A small helical domain poses an awkward chemical problem: it offers little depth for burying side chains, and its surface mixes charged, polar and greasy groups. Any polar group that a binder covers loses its water and needs a new partner. The target here was a SAM domain-containing protein from Panpulmonata. All structures and binding outcomes were computed, not measured.

Target: MSSSNSTRETSSSAGSPTRSQEFDMDVDHGMPRTDPGKWTVIEVYDFIQSMPGCCEYAEEFRSQEIDGQALLLLKEDHLMTAMNIKLGPALKICSKINTLKTDSATS

Starting design: MSAMELLREFFRRFLKFASSPRMPEPYARYQLRRFERKYRRVMRRAERAADSESDRELIRYIEENFRIEAEEMRLRIEAMAEEARRAQ

Folding the sequences together gives this model.
Amino acid sequence: MSSSNSTRETSSSAGSPTRSQEFDMDVDHGMPRTDPGKWTVIEVYDFIQSMPGCCEYAEEFRSQEIDGQALLLLKEDHLMTAMNIKLGPALKICSKINTLKTDSATS
Amino acid sequence: MSAMELLREFFRRFLKFASSPRMPEPYARYQLRRFERKYRRVMRRAERAADSESDRELIRYIEENFRIEAEEMRLRIEAMAEEARRAQ
């Protein structure tokens, strides 16, 4: 029954979607493995929009032209004052940002 | 969106950035440089697309005002940096 399955087309040598512009299948478990500092404004928008309780702030990140490098430089105080993000969501966003920094550093 | 509409939208976003309170100095410095790079691209496209005096007047208006506001932001960033040095 299983002998007709030749799904081994995977040449481990390829698999290099450096652009990650294809479907989001490889990123469903989290953000791309690439440096978060290289995210575009749209990728930051998607990151915020996907966070529970934070999706309503995604447009503000886009309108502020926040890309990945800018995202990594944000502080809670700025989020709350300039972007009118409530304390709870602001803490969530900062916690996720710190997770991204940790993943990038270990990789 | 036309090149002239992109220029207007760019300037609107820049002014929103420039009026933001309580920016961390590294963030403000990075964002200003990013806006300045994008400004060059957007302005070049608008100049190529301009085909009326109304377009050229808008380009001049944004050019003058962007320069003024960017200078003000630069002074703000330097003041933030100076304040940080005094707090050390």
């Amino acid at each position: 029954m299983s002998s007709s399955n030749s799904t081994r087309e995977t040449s481990s040598s390829a698999g290099s979607p450096t652009r990650s512009q294809e479907f989001d299948m490889d990123v469903d478990h989290g953000m791309p493995r690439t440096d978060p500092g290289k995210w575009t404004v749209i990728e930051v928008y998607d990151f915020i929009q996907s966070m529970p309780g934070c999706c309503e702030y995604a447009e503000e990140f886009r309108s502020q032209e926040i890309d990945g490098q800018a995202l990594l430089l944000l502080k809670e105080d700025h989020l709350m004052t300039a972007m009118n993000i409530k304390l709870g969501p602001a803490l969530k966003i900062c916690s996720k940002i710190n997770t991204l920094k940790t993943d990038s550093a270990t990789s | 969106m036309s090149a002239m509409e992109l220029l207007r939208e760019f300037f609107r976003r820049f002014l929103k950035f420039a009026s933001s309170p309580r920016m961390p100095e590294p963030y403000a410095r990075y964002q200003l440089r990013r806006f300045e790079r994008k400004y060059r691209r957007v302005m070049r496209r608008a100049e190529r697309a301009a085909d009326s005096e109304s377009d050229r007047e808008l380009i001049r208006y944004i050019e003058e005002n962007f320069r003024i506001e960017a200078e003000e932001m630069r002074l703000r960033i330097e003041a933030m940096a100076e304040e940080a040095r005094r707090a050390q």

The starting minibinder, which had no reliably modelled pose, was the first running best. Below, residues belong to the binder unless marked as the target's.

## Round 1

R13→Y/M23→Y/Y27→N changed helix 1, the following loop and helix 2, with no established contacts to lose. The binder was predicted to hold the target more loosely than the running best did. Its placement stayed uncertain, so contacts offered no explanation.

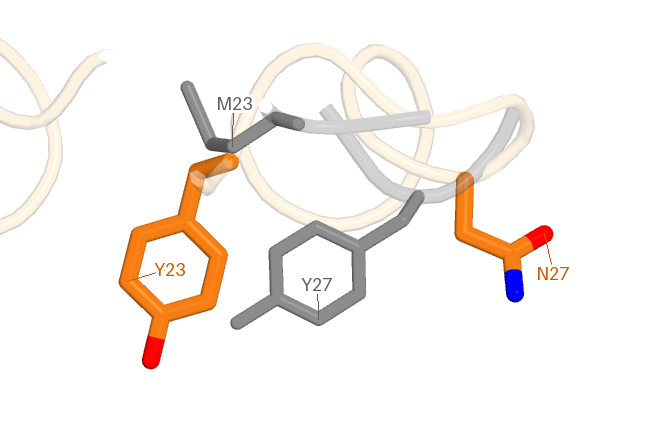
Y27→N and M23→Y, superposed, with old side chains gray and new ones orange; target residues, blue in close-ups, are too distant to appear. In every panel, a dashed line is a polar contact in that particular model; the discussion ignores those that don't recur across predictions.

## Round 2

K16→E/R22→G/Y30→H again replaced residues with no known partners. The model indicated impaired binding. No dependable pose emerged, and the starting design was retained.

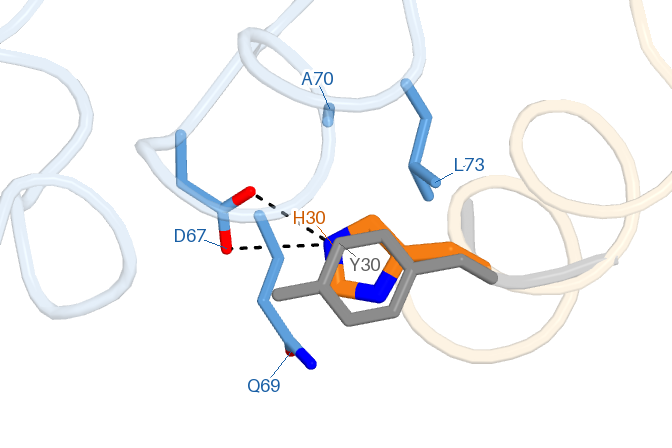
Y30→H beside target D67, Q69, A70 and L73.

## Round 3

R22→T/R33→E/F35→W altered the loop and helix 2 of the still unplaced binder. Predicted affinity improved greatly, and this became the running best. In the pose that now appeared, T22 hydrogen-bonded to target T81, W35 packed against target Q64 and E65, and E33 had no steady partner. A short hydroxyl side chain and a broad indole plausibly suited this shallow surface, though no substitution was tested alone.

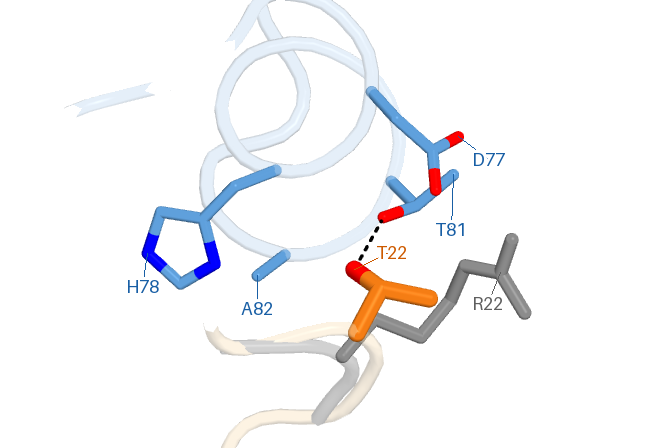
R22→T near target D77, H78, T81 and A82.

## Round 4

In P26→E/R34→K/E83→A, P26 had grazed target L73, and E83 had no lasting contact. R34 had lain against target E65 and D67, hydrogen-bonding to the former's backbone and salt-bridging the latter. The variant was computed to be the weaker binder and was dropped. E26 packed on target L73, and K34 kept the salt bridge, but both K34 and Q31 lacked the hydrogen bonds previously made to the target E65 backbone. Losing the two together may have been the cost.

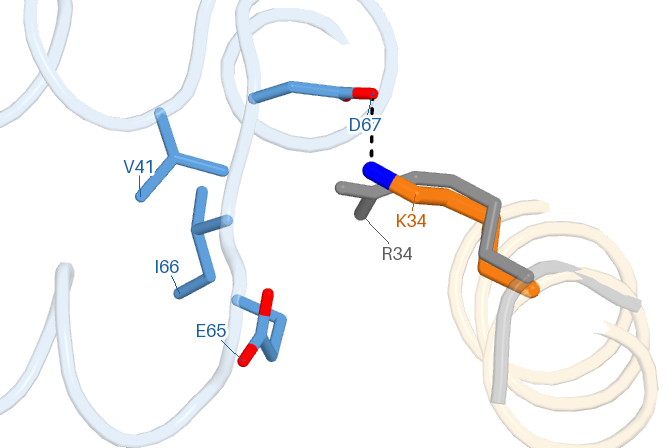
R34→K with target V41, E65, I66 and D67.

## Round 5

F17→L/Y27→F/R34→Y replaced a light touch on target Q64, a ring resting on target A70, L73, L74 and H78, and the arginine paired with target D67. The binder was expected to engage the target far less readily. L17 and F27 kept their predecessors' contacts, while Y34 hydrogen-bonded to target E65 but abandoned D67. Q31 lost its bond to the target E65 backbone and its packing on A70. Removing the positive charge beside two carboxylates seemed the likeliest cause.

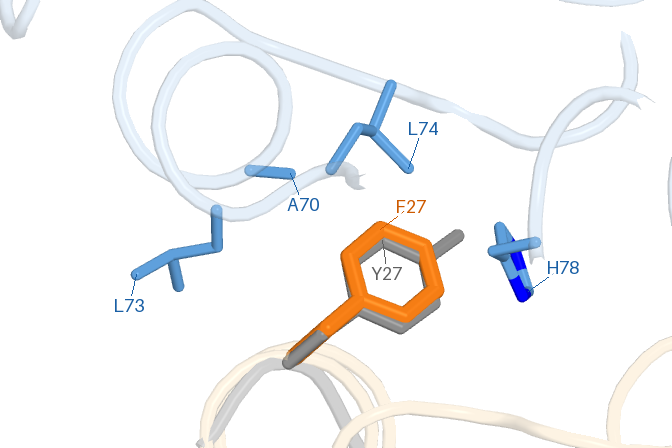
Y27→F, superposed, against target A70, L73, L74 and H78.

## Round 6

E5→D/R34→K/E72→K changed two residues without steady contacts, plus the arginine that engaged target E65 and D67. The modelled hold was tighter than that of the running best, and all three were carried forward. Unlike in round 4, K34 kept both the salt bridge to target D67 and the hydrogen bond to the target E65 backbone, although Q31 again lost its bond there. Lysine could evidently serve here, but the contacts did not explain the gain.

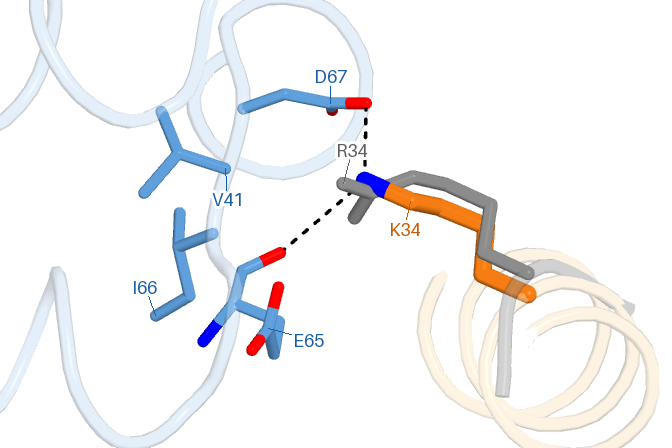
R34→K beside target V41, E65, I66 and D67.

## Round 7

In R13→N/Y27→W/K34→P, R13 had hydrogen-bonded to the target S63 backbone and, through its own backbone, to target Q64, and had salt-bridged target E65. Y27 had covered the patch around target L73, and K34 had paired with target D67. The model reported severely impaired binding, with no reliable pose. Two positive charges were gone, and proline probably also disturbed helix 2.

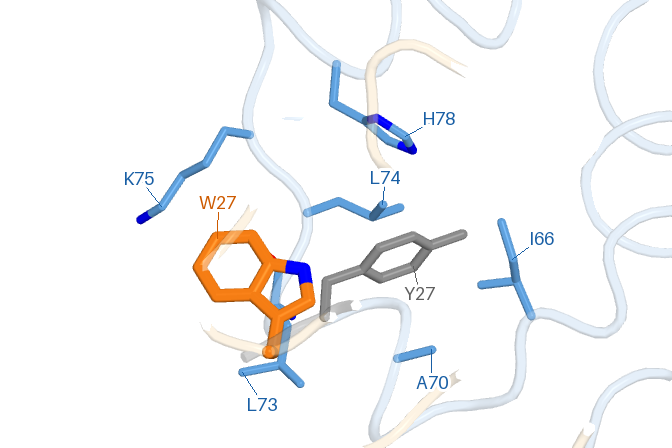
Y27→W, overlaid on the earlier pose, near target A70, L73, L74 and H78.

## Round 8

In P24→E/Y30→R/K34→Y, P24 had rested on target K75 and H78. Y30 had hydrogen-bonded to target D67 while packing on Q69 and A70 of the target, and K34 had salt-bridged that same aspartate. Computed affinity was badly compromised. The pose became uncertain, perhaps because both established partners of target D67 were replaced at once.

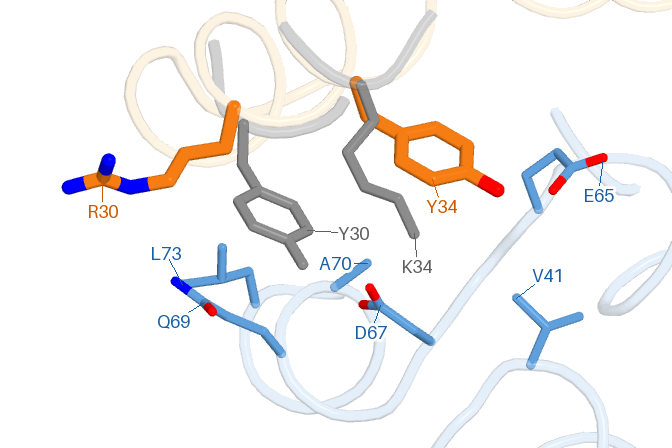
Y30→R and K34→Y, overlaid on the earlier pose, near target E65, D67, Q69 and A70.

## Round 9

R13→Q/P24→A/Y30→M removed the salt bridge to target E65, the ring against target K75 and H78, and the phenol bonded to target D67. This was predicted to be a much weaker binder, and it could not be placed with confidence. Glutamine lacks charge and methionine lacks a hydroxyl, so both target carboxylates probably lost a partner.

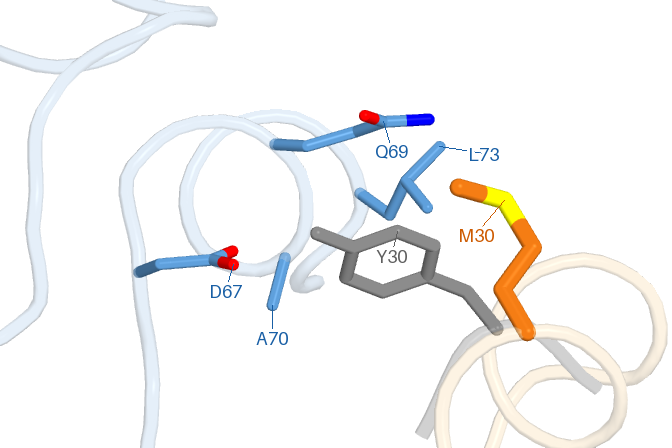
Y30→M, overlaid on the earlier pose, near target D67, Q69, A70 and L73.

## Round 10

R13→K/F17→W/K38→E replaced the arginine spanning target S63 to E65, a ring skimming target Q64, and a lysine salt-bridged to target E65. In the model, the binder took to the target far less readily and had no settled pose. E38 would have faced a like charge, and lysine may not have reproduced the several hydrogen-bond donors of R13.

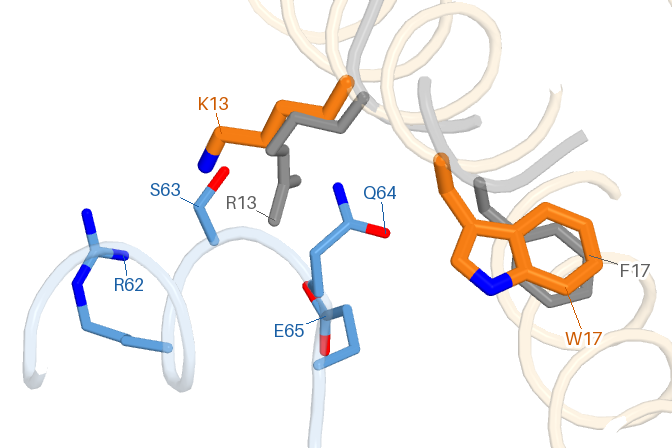
R13→K and F17→W, overlaid on the earlier pose, near target R62, S63, Q64 and E65.

## Round 11

In F17→Y/Y27→L/K34→L, the old residues had met target Q64, the patch around target L73, and target E65 and D67, respectively. The predicted grip was far looser than the running best's, with no trustworthy pose. Leucine could neither pair with a carboxylate at position 34 nor offer a flat aromatic face at 27, and either lack may have mattered.

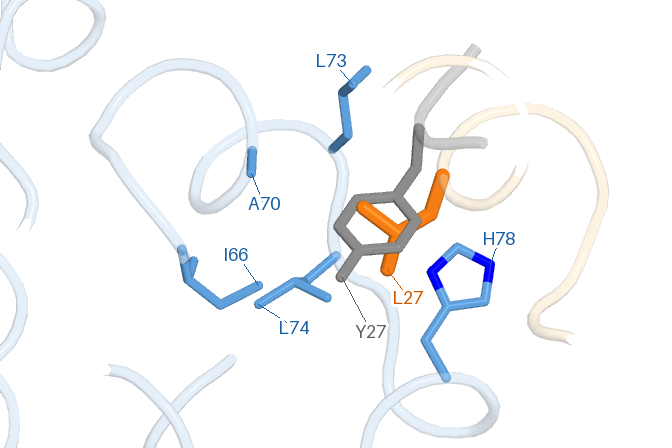
Y27→L beside target I66, A70, L73, L74 and H78.

## Round 12

In F17→Y/M23→Q/P24→M, F17 had brushed target Q64, M23 had leaned on target H78, and P24 on target K75 and H78. The calculation indicated impaired binding. Y17 and M24 kept the old contacts, but Q23 found none. S20 gained a hydrogen bond to target Q64, while R13 let go of target S63 and K16 lost its salt bridge to target E60. A more flexible loop may have let helix 1 shift.

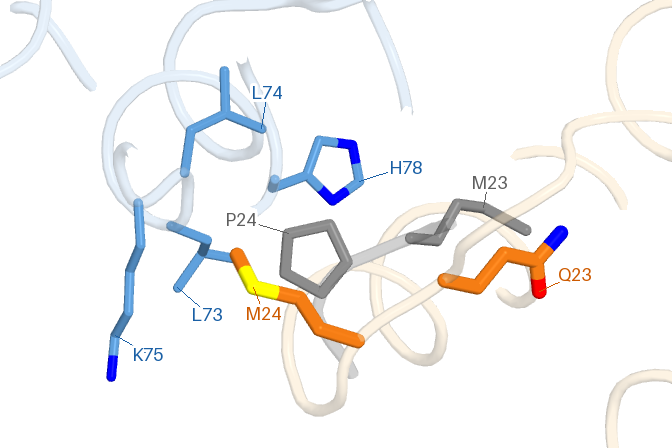
P24→M and M23→Q, superposed, near target L73, L74, K75 and H78.

## Round 13

In T22→S/W35→Y/I68→E, T22 had hydrogen-bonded to target T81 and, by its backbone, to target H78. W35 had covered target Q64 and E65, and I68 had no steady partner. Predicted affinity was compromised. S22 kept only the bond to target T81, Y35 reached only target E65, and R13 slipped off target S63. The smaller side chains probably supported the interface less well.

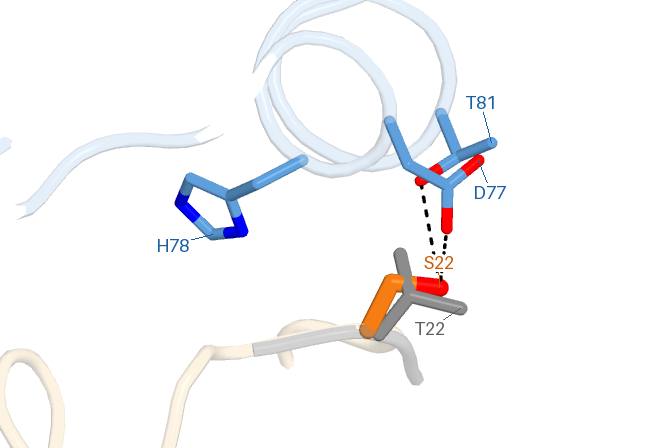
T22→S near target D77, H78 and T81.

## Round 14

R13→F/T22→Y/P24→L changed the arginine across target S63 to E65 and two loop residues that met target H78. The variant was modelled as by far the weaker binder. F13 packed on target S63 without any hydrogen bond or salt bridge. Y22 kept its backbone bond but traded target T81 for packing on target D77, and L24 touched only target K75. Added bulk apparently could not replace the polar pairings.

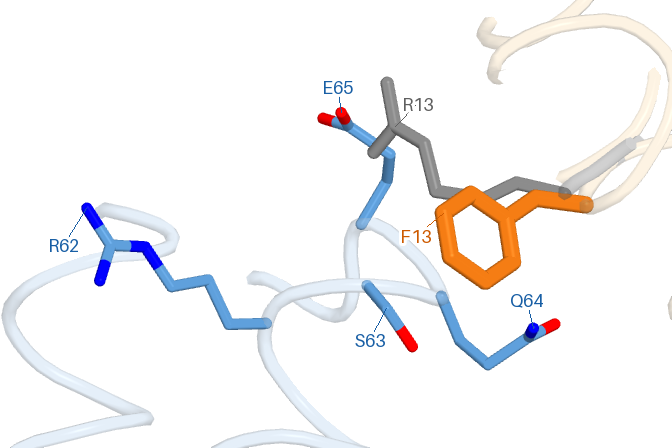
R13→F against target R62, S63, Q64 and E65.

## Round 15

R13→S/K16→L/F17→N removed the salt bridges from helix 1 to target E65 and E60, along with a marginal contact with target Q64. The binder was expected to associate far less readily. No credible pose remained, consistent with helix 1 needing positive charge opposite these glutamates.

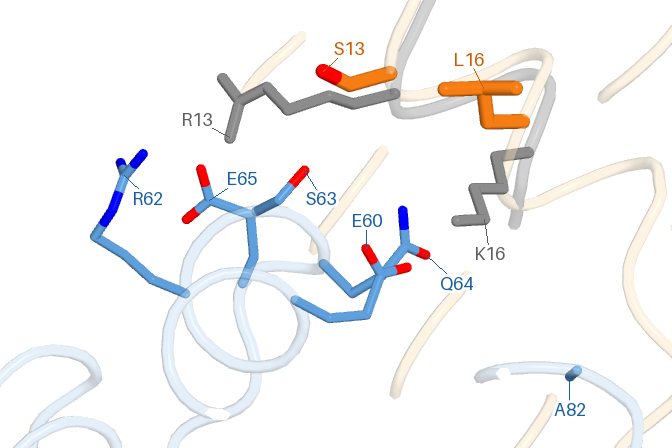
R13→S and K16→L, overlaid on the earlier pose, near target E60, S63, Q64 and E65.

## Round 16

In M23→Y/K34→L/W35→A, M23 had touched target H78, K34 had bound target E65 and D67, and W35 had lain over target Q64 and E65. The computed hold was much looser than the running best's, and the pose was unresolved. The target loop around E65 had probably lost both its counter-charge and its cover.

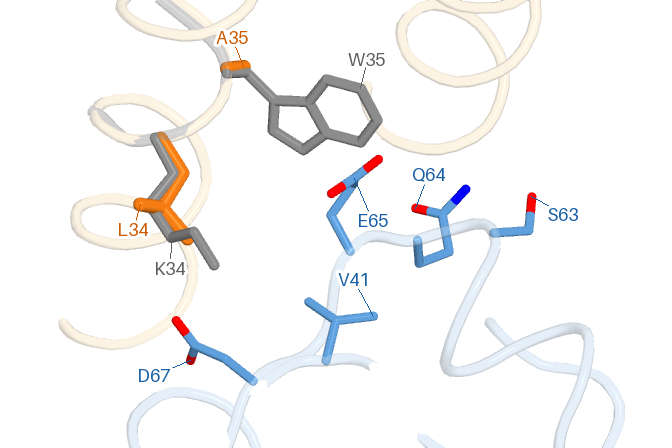
K34→L and W35→A, overlaid on the earlier pose, near target Q64, E65 and D67.

## Round 17

In S20→M/P26→E/K38→L, S20 had only skimmed target H78 and A82, P26 had packed on target L73, and K38 had salt-bridged target E65. The model indicated improved binding, and this became the running best. M20 packed against target Q64 and A82, E26 stayed on target L73, and L38 touched target E65 without a charge pair. K34 shifted its packing from target D67 to E65, T22 lost its bond to target T81, and Q31 left target A70. Methionine plausibly filled space that serine could not, though the credit could not be divided.

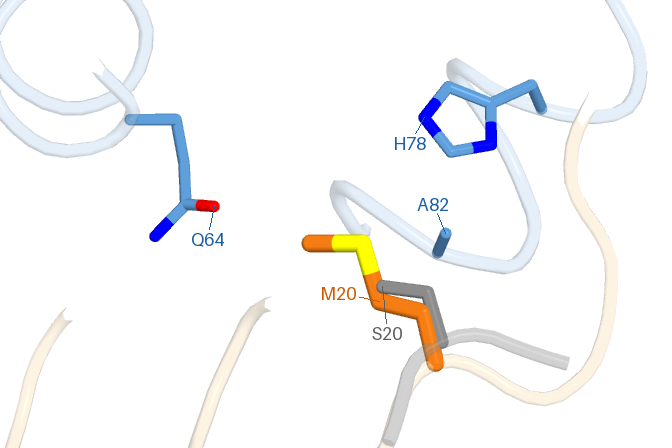
S20→M among target Q64, H78 and A82.

## Round 18

Y27→F/Y30→W/K34→N changed both tyrosines lying on target A70 and L73, including the one hydrogen-bonded to target D67, and the lysine paired with that aspartate. Predicted affinity fell sharply, and no firm pose was found. Since F27 had preserved its packing in round 5, the changes around target D67 were the stronger suspects.

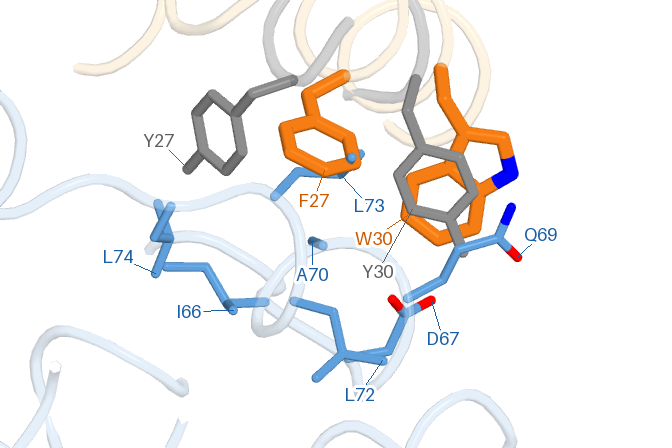
Y27→F and Y30→W, overlaid on the earlier pose, near target D67, Q69, A70 and L73.

## Round 19

R13→E/Q31→Y/K34→E replaced the salt-bridge partners of target E65 and D67, and a glutamine hydrogen-bonded to the target Q64 backbone. This was computed to be a far weaker binder, with no dependable placement. Two charge reversals facing an acidic loop most likely turned attraction into repulsion.

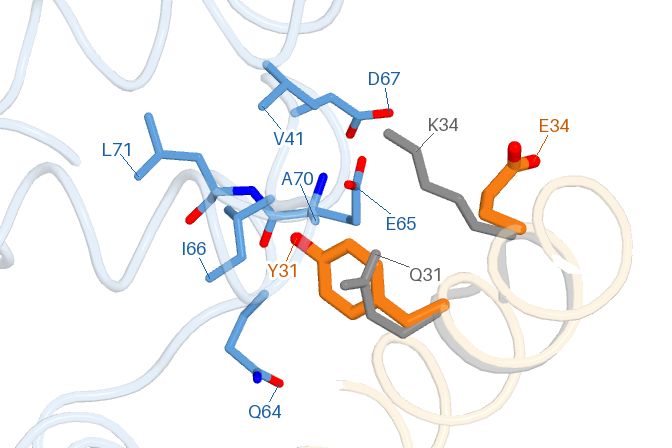
Q31→Y and K34→E, overlaid on the earlier pose, near target Q64, E65 and D67.

## The resulting design

The best design overall came from round 17 and combined the substitutions of rounds 3, 6 and 17. It had a confidently modelled interface and was predicted to bind far better than the start.

Final design: MSAMDLLREFFRRFLKFASMPTMPEEYARYQLEKWERLYRRVMRRAERAADSESDRELIRYIEENFRIEAEKMRLRIEAMAEEARRAQ

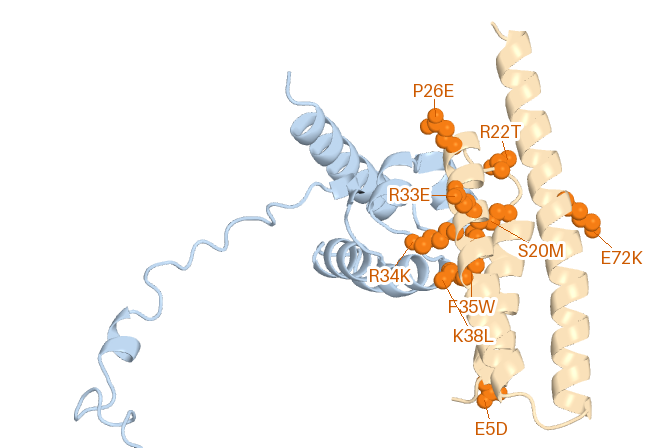
The final complex, with the target pale blue, the binder pale orange and side chains that differ from the start as orange spheres.

## What the target wants

The predictions favored long, positively charged side chains facing the target's acidic residues: R13 for target E65 and the S63 backbone, K34 (or arginine) for target D67 and the E65 backbone, and K16 for target E60. Q31 added a hydrogen bond to the target Q64 backbone. Not every salt bridge was needed, since leucine served at position 38.

They also favored broad packing. Y27 covered target A70, L73, L74 and H78, while Y30 combined a ring on target Q69, A70 and L73 with a hydrogen bond to target D67. W35 lay over target Q64 and E65, and M20 reached target Q64 and A82. Compact T22 and P24 fitted the loop against target H78, with E26 alongside target L73.

The models argued against neutral or acidic residues at 13 and 34, proline in the middle of helix 2, smaller side chains at 35, and replacing Y27, Y30 or P24. Because substitutions always came in threes, these preferences remain inferences from combined changes.